Nanobody replacements against a HEPN domain protein

The target, a HEPN domain-containing protein from Bacillota: MNYWLDMGEYDLNTAKAMLDTKRYLYVGFMCHQVIEKMLKGSYVSQKEEVPPYTHNLAYLAELTGLTEEFTEDQRAFIRELRPLNIETRYPENKERIMQALDNEKCLEIYSKTKELSEWIQKRLRS

The starting nanobody: EVQLVESGGGTVQPGGSLRLSCEVSGTFIDIILMGWDRQAPGKQRELVATIFINGLIDYADSVKGRFAISRDKDKNTVYLEMNNLKPEDTAVYYCDVIYRNLIKGEAETSWGQGTQVTVSS

Co-folded model of the target and the binder:
Amino acid sequence: MNYWLDMGEYDLNTAKAMLDTKRYLYVGFMCHQVIEKMLKGSYVSQKEEVPPYTHNLAYLAELTGLTEEFTEDQRAFIRELRPLNIETRYPENKERIMQALDNEKCLEIYSKTKELSEWIQKRLRS
Amino acid sequence: EVQLVESGGGTVQPGGSLRLSCEVSGTFIDIILMGWDRQAPGKQRELVATIFINGLIDYADSVKGRFAISRDKDKNTVYLEMNNLKPEDTAVYYCDVIYRNLIKGEAETSWGQGTQVTVSS
């Protein structure tokens, strides 16, 4: 039923593996994917429809009504994740992101991703 | 079970070239990322080059412009073309893979045994 939530957990495990092997560019990308999938899972749980084909986290949060329930810290984190969706091989985007991501930042992003993911899933089960 | 079979190492003179290859095999796995690390005597292991499933590539600064990573999706094989080799490139080169274990539902990392690359006159 909710393959999106399963895929999100899978991506979270992948993000941990990327972090443990110091692949920080990929940590950022995977954390974005985790939250995208959790929001799409929320959409499916609520509407029982195929979620829209989008990578826009804020839009998905709006469609699911979760934006209204997020704390300001959670909304800020959604904005922080936005540029980490690196779907292109354009060097300027990659280079900018790599300059921002080090071990400490990736640990923080991973931790916040895990917390938000758990928060979203918990609300779906209540 | 995941197996990584590396080949292509050897000894070359400065300025020379080598091509490393690594074939990844196993059942019930989805490859996420393939790459190469290296470790010189007395030094820490360092990332050399990686290629992610979506095609995103990353190189260590020390090898940019000289090394090229690529993969053959049909064979789950990753290659490292090493050009303009320098003595400081001397190291054991390890193939690595991050993959999804479809049975456990978890991401796992595996490494090969390593292949020696020596750059000396």

The site is mostly helical. Target Tyr10, Thr14, Met18, Tyr26 and Phe29 lie in helices, and Arg23 in a loop. All three binder loops (CDR1, CDR2 and CDR3) reach it. Numbering is sequential along each chain, not by an antibody scheme. Nothing was tested at the bench; all structures and binding effects are computed. Each variant is made from and compared with the reference, the best design so far.

Problem: Binder Phe28 in CDR1 has no steady target contact, and Ile57 in CDR2 hydrogen-bonds to target Lys94 through the backbone. Can the F28G, I57T variant out-bind the reference?

Solution: No, it is predicted to tie, and the reference stays. Gly28 also makes no steady contact, and Thr57 keeps the bond, which plausibly needs no particular side chain. Binder Thr50 shifts a hydrogen bond from target Tyr26 to Arg23.

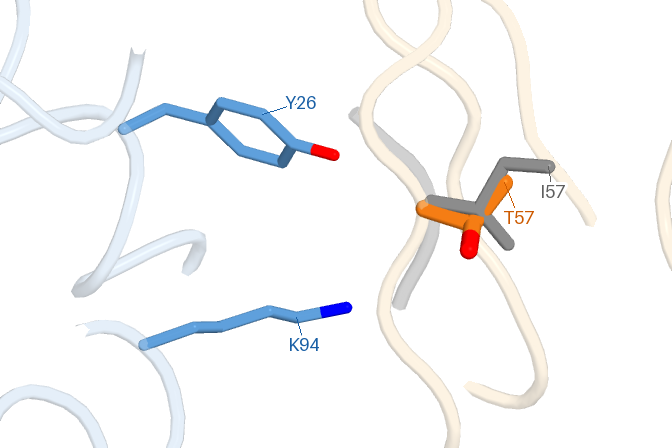
I57T near target Tyr26 and Lys94, with the old side chain gray, the new one orange and target residues blue. In every panel, a dashed line is a polar contact in that particular model; a bond that most other predictions lack is treated as absent in the text.

Problem: In CDR3, binder Arg100 rests on target Tyr10, while Ala107 grazes Asn13, Thr14 and Ala17. How would R100L with A107Y change the interaction?

Solution: It would weaken it greatly, the prediction says, so both are dropped. No reliable pose emerges. Losing the long, charged arginine or crowding the helix with tyrosine could be responsible.

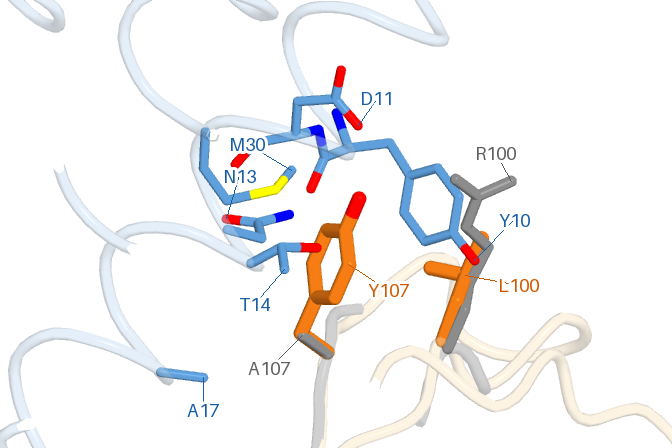
R100L and A107Y laid onto the earlier design's pose, near target Tyr10, Asp11, Asn13, Thr14 and Ala17.

Problem: Binder Asp58 in CDR2 touches target Met98, and Ile98 in CDR3 lies against Met18 and Arg23. Explain whether the D58N, I98Y variant gains or loses affinity.

Solution: It loses much of its predicted affinity and is discarded. Its placement is too uncertain to read contacts from. Tyrosine may be too large for the isoleucine's space, though the replacements cannot be judged separately.

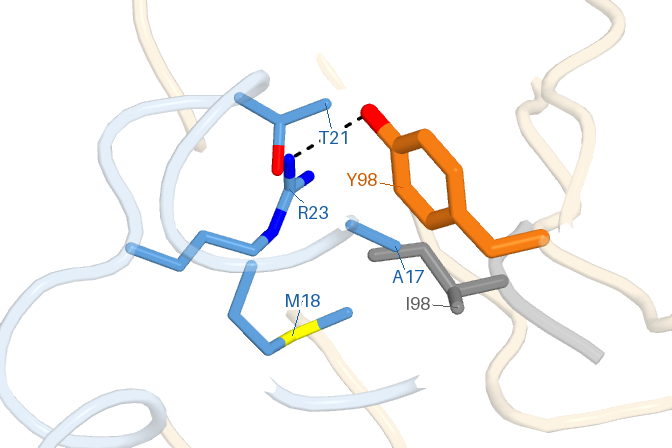
I98Y near target Ala17, Met18, Thr21 and Arg23.

Problem: Binder Phe52 in CDR2 sits among target Met18, Tyr26, Phe29 and Met30. Indicate whether F52L raises, lowers or preserves binding.

Solution: It raises predicted binding and becomes the reference. Leu52 keeps only Tyr26 and Phe29, but binder Thr50 gains a backbone hydrogen bond to Tyr26, and framework Asp37 a salt bridge to target Arg23. The smaller hydrophobic side chain may let its neighbors settle closer.

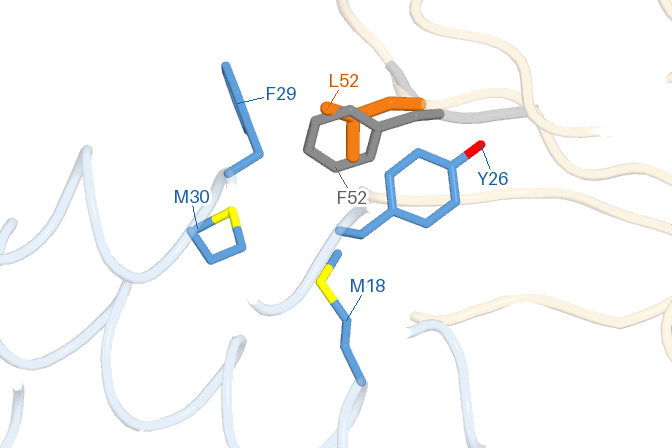
F52L among target Met18, Tyr26, Phe29 and Met30.

Problem: Binder Thr50 in CDR2 touches target Tyr26 and makes side-chain and backbone hydrogen bonds with it. Gly105 in CDR3 brushes Tyr10 and Asn13. Report the expected outcome of T50V with G105R.

Solution: Binding is likely impaired, and the reference stands. Arg105 reaches target Tyr10 and pairs with Asp6, while Val50 touches Arg23 and Tyr26 without the hydrogen bonds. Valine has threonine's shape but no hydroxyl, which may cost more than the new salt bridge repays.

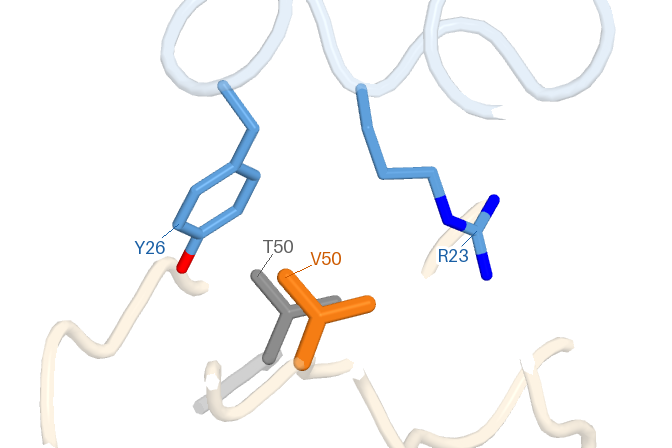
T50V beside target Arg23 and Tyr26.

Problem: Binder Gly105 skims target Tyr10 and Asn13. Ala107 lies on Asn13 and Thr14, with a backbone hydrogen bond to Asn13. What would you expect from G105R with A107V?

Solution: Expect stronger binding, probably; both are carried forward. Val107 loses the hydrogen bond but covers Tyr10 as well as Asn13 and Thr14, and binder Arg100 gains target Met7. Arg105 only grazes Tyr10. Fuller packing along the helix may explain the gain, though neither replacement is isolated.

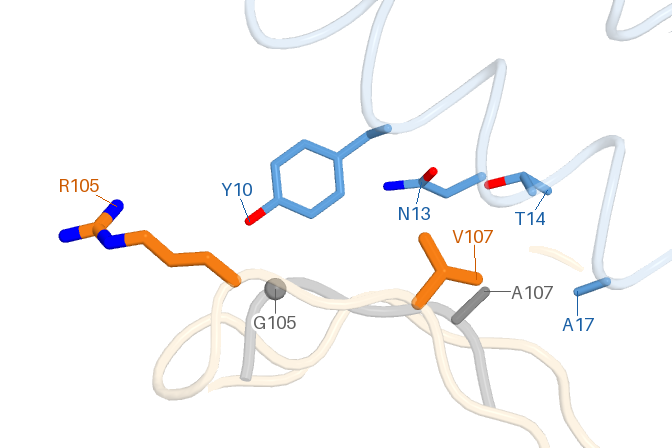
G105R and A107V near target Tyr10, Asn13, Thr14 and Ala17.

Problem: Binder Ile57 has its backbone bond to target Lys94, and Arg105 lightly touches Tyr10. Can the I57T, R105G variant out-bind the reference?

Solution: No, it falls short in the prediction and is set aside. Thr57 keeps the bond, Gly105 has no steady contact, and binder Arg100 loses target Met7. Since I57T was tolerated earlier, suspicion falls on removing Arg105, which may help shape the loop.

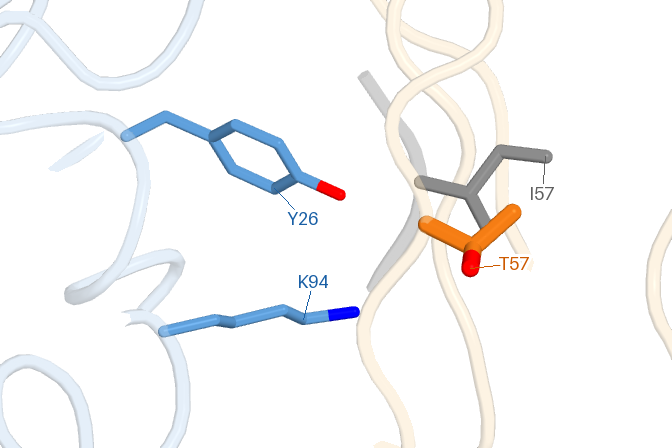
I57T near target Tyr26 and Lys94.

Problem: Binder Leu56 in CDR2 nestles against target Leu25, Tyr26, Ile86 and Lys94, with a backbone hydrogen bond to Tyr26. How would L56V change the interaction?

Solution: It likely wouldn't change it, and Leu56 stays. Val56 gives up Leu25 and Lys94 but retains Tyr26, Ile86 and the bond, which may be the contacts that matter. Binder Arg100 also gains a salt bridge to target Asp11.

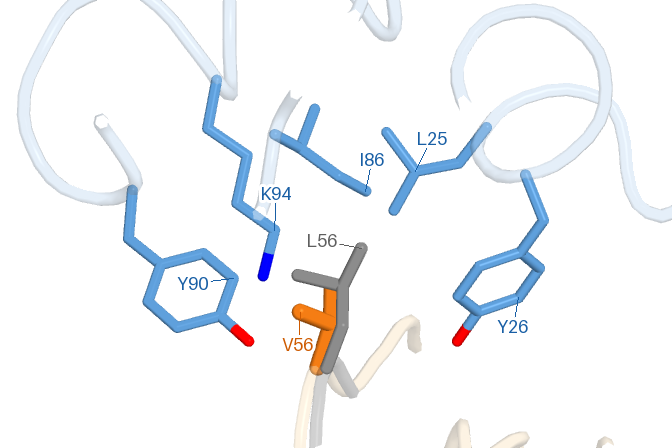
L56V near target Leu25, Tyr26, Ile86 and Lys94.

Problem: Binder Asn54 in CDR2 grazes target Phe29, and Arg100 lies on Met7 and Tyr10. Explain whether the N54H, R100F variant gains or loses affinity.

Solution: It is predicted to lose a great deal and is not kept. His54 has no steady contact, Phe100 holds only Tyr10, and binder Thr50 and Asp58 lose backbone bonds to target Tyr26. Either replacement might unseat CDR2.

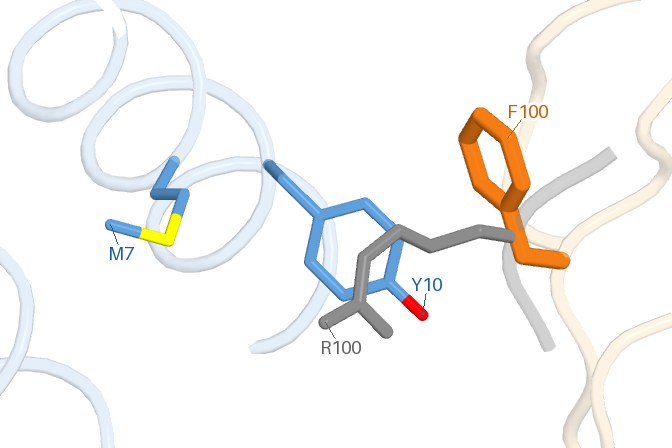
R100F beside target Met7 and Tyr10.

Problem: Binder Leu33 in CDR1 meets target Met18, Arg23 and Tyr26, while Arg100 meets Met7 and Tyr10. Indicate whether L33G with R100K raises, lowers or preserves binding.

Solution: It lowers modelled binding, leaving the reference in place. Gly33 loses the leucine's contacts, and Lys100 keeps the charge and Tyr10 but misses Met7. A gap in the middle of the interface is a plausible cause, though lysine may contribute.

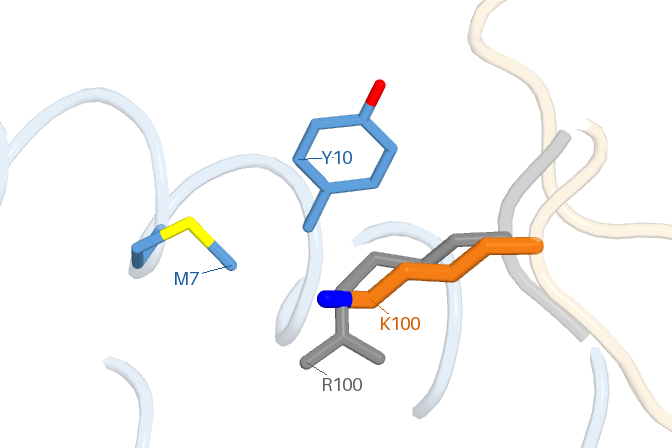
R100K beside target Met7 and Tyr10.

Problem: Binder Thr50 touches target Arg23 and Tyr26 and hydrogen-bonds to the latter, while Arg105 brushes Tyr10. Report the expected outcome of T50L with R105V.

Solution: Binding is likely much impaired, and neither is kept. No dependable pose is found. Leucine, like valine, lacks threonine's hydroxyl and is bulkier too, but losing Arg105 could also matter.

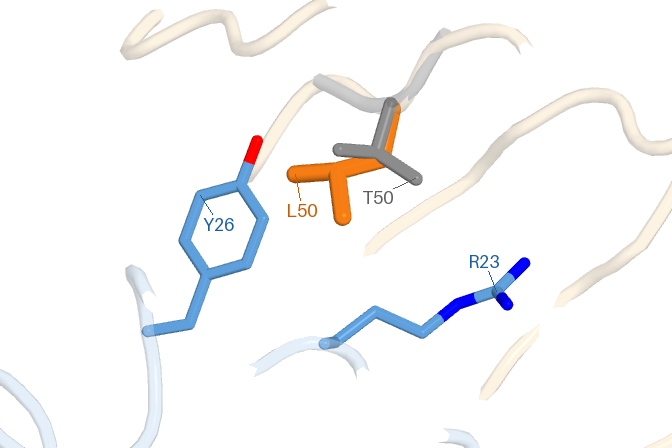
T50L laid onto the earlier design's pose, beside target Arg23 and Tyr26.

Problem: Binder Asp30 in CDR1 has no steady contact. Asp58 lies against target Leu25 and Tyr26, with a backbone bond to Tyr26. What would you expect from D30N with D58W?

Solution: Expect stronger binding, probably; this becomes the reference. Trp58 keeps those contacts and adds target Met98, while Asn30 stays clear. Binder Arg100 pairs with target Asp11, although Asp37 loses its salt bridge. A broad ring plausibly suits this hydrophobic patch, but removing negative charge may also help.

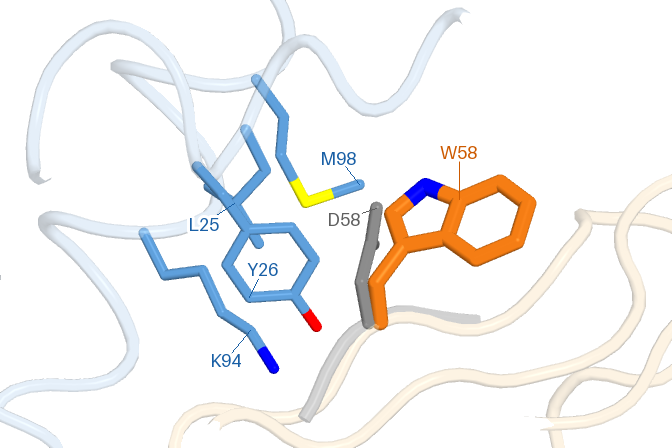
D58W near target Leu25, Tyr26, Lys94 and Met98.

Problem: Binder Leu56 now touches target Leu25, Tyr26, Ile86, Thr88 and Lys94, and retains its backbone bond to Tyr26. Can the L56Y variant out-bind the reference?

Solution: No, it is predicted to fall far short, so leucine remains. Tyr56 holds only Ile86, and binder Thr50 and Trp58 also lose backbone bonds to Tyr26. A space that accepts leucine or valine seems too tight for tyrosine, which may push CDR2 away.

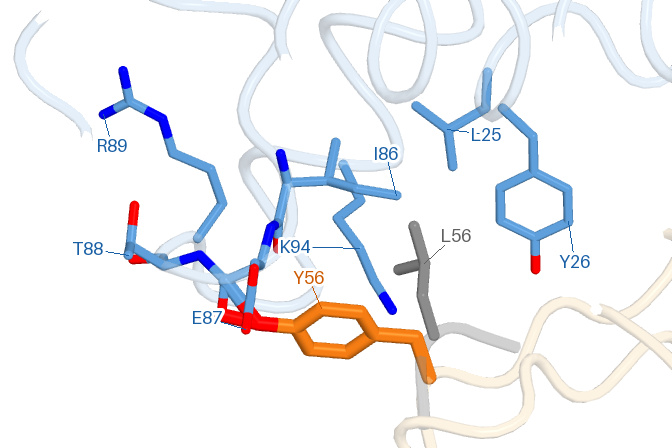
L56Y near target Leu25, Tyr26, Ile86, Thr88 and Lys94.

Problem: In CDR3, binder Asp96 forms a salt bridge with target Arg23, and Leu102 rests on Tyr10. How would D96N with L102F change the interaction?

Solution: It is predicted to strengthen it, and both enter the reference. Asn96 hydrogen-bonds to Arg23, binder Asp37 regains its salt bridge there, and framework Leu47 reaches target Lys22. Phe102 stays on Tyr10. Ring-to-ring packing or less crowding of acids around Arg23 could explain the gain.

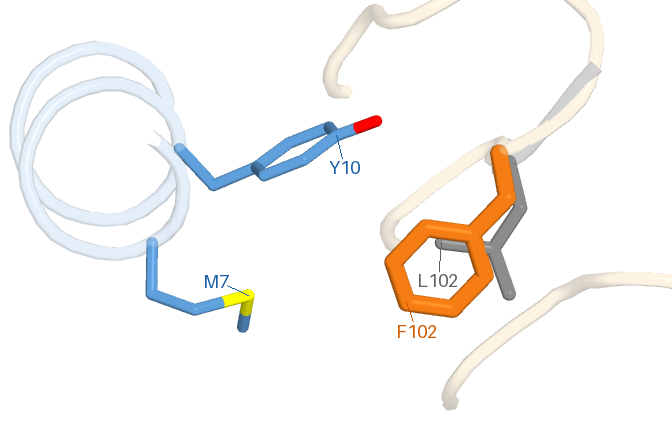
L102F near target Met7 and Tyr10.

Problem: Binder Leu33 contacts target Met18, Arg23 and Tyr26. Arg100 lies on Met7 and Tyr10 and pairs with Asp11. Explain whether the L33F, R100S variant gains or loses affinity.

Solution: It loses predicted affinity and is not adopted. Phe33 keeps the same partners, but Ser100 retains only Tyr10, and binder Asp61 comes close to the like-charged target Glu95. Serine's short reach is a likely cost, though the larger ring may also shift the binder.

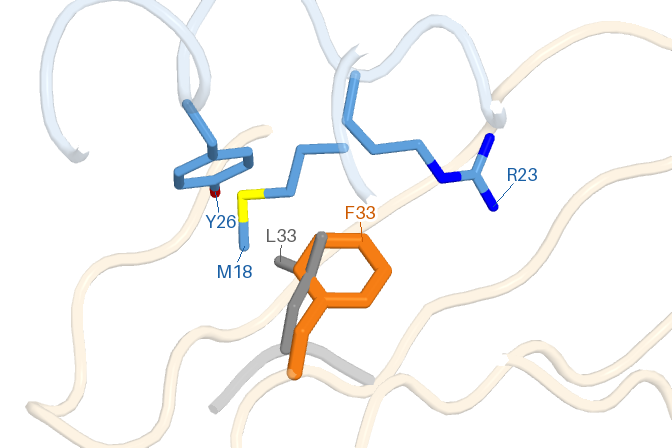
L33F among target Met18, Arg23 and Tyr26.

The best design carries D30N, F52L, D58W, D96N, L102F, G105R and A107V. It is predicted to bind far better than the start, with a confidently modelled interface in which binder Arg105 pairs with target Asp6.

Its sequence: EVQLVESGGGTVQPGGSLRLSCEVSGTFINIILMGWDRQAPGKQRELVATILINGLIWYADSVKGRFAISRDKDKNTVYLEMNNLKPEDTAVYYCNVIYRNFIKREVETSWGQGTQVTVSS

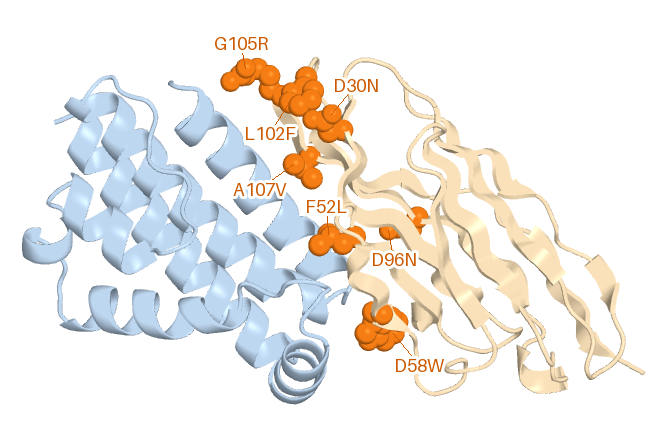
The final complex, with the target pale blue, the binder pale orange and side chains that differ from the start as orange spheres.

The predictions favor a binder that surrounds target Tyr26: Leu33, hydroxyl-bearing Thr50, leucine over phenylalanine at 52, leucine or valine at 56, and Trp58 reaching target Met98. At target Arg23, they favor binder Asp37 with neutral Asn96. Along the helix bearing target Tyr10, they favor binder Phe102 and Val107, with arginines at 100 and 105 facing target Asp11 and Asp6.

The clearest thing to avoid is tyrosine at binder position 56. With less certainty, because these replacements came in pairs, the predictions also disfavor tyrosine at 98 or 107, glycine or phenylalanine at 33, a purely hydrophobic residue at 50, and giving up either arginine.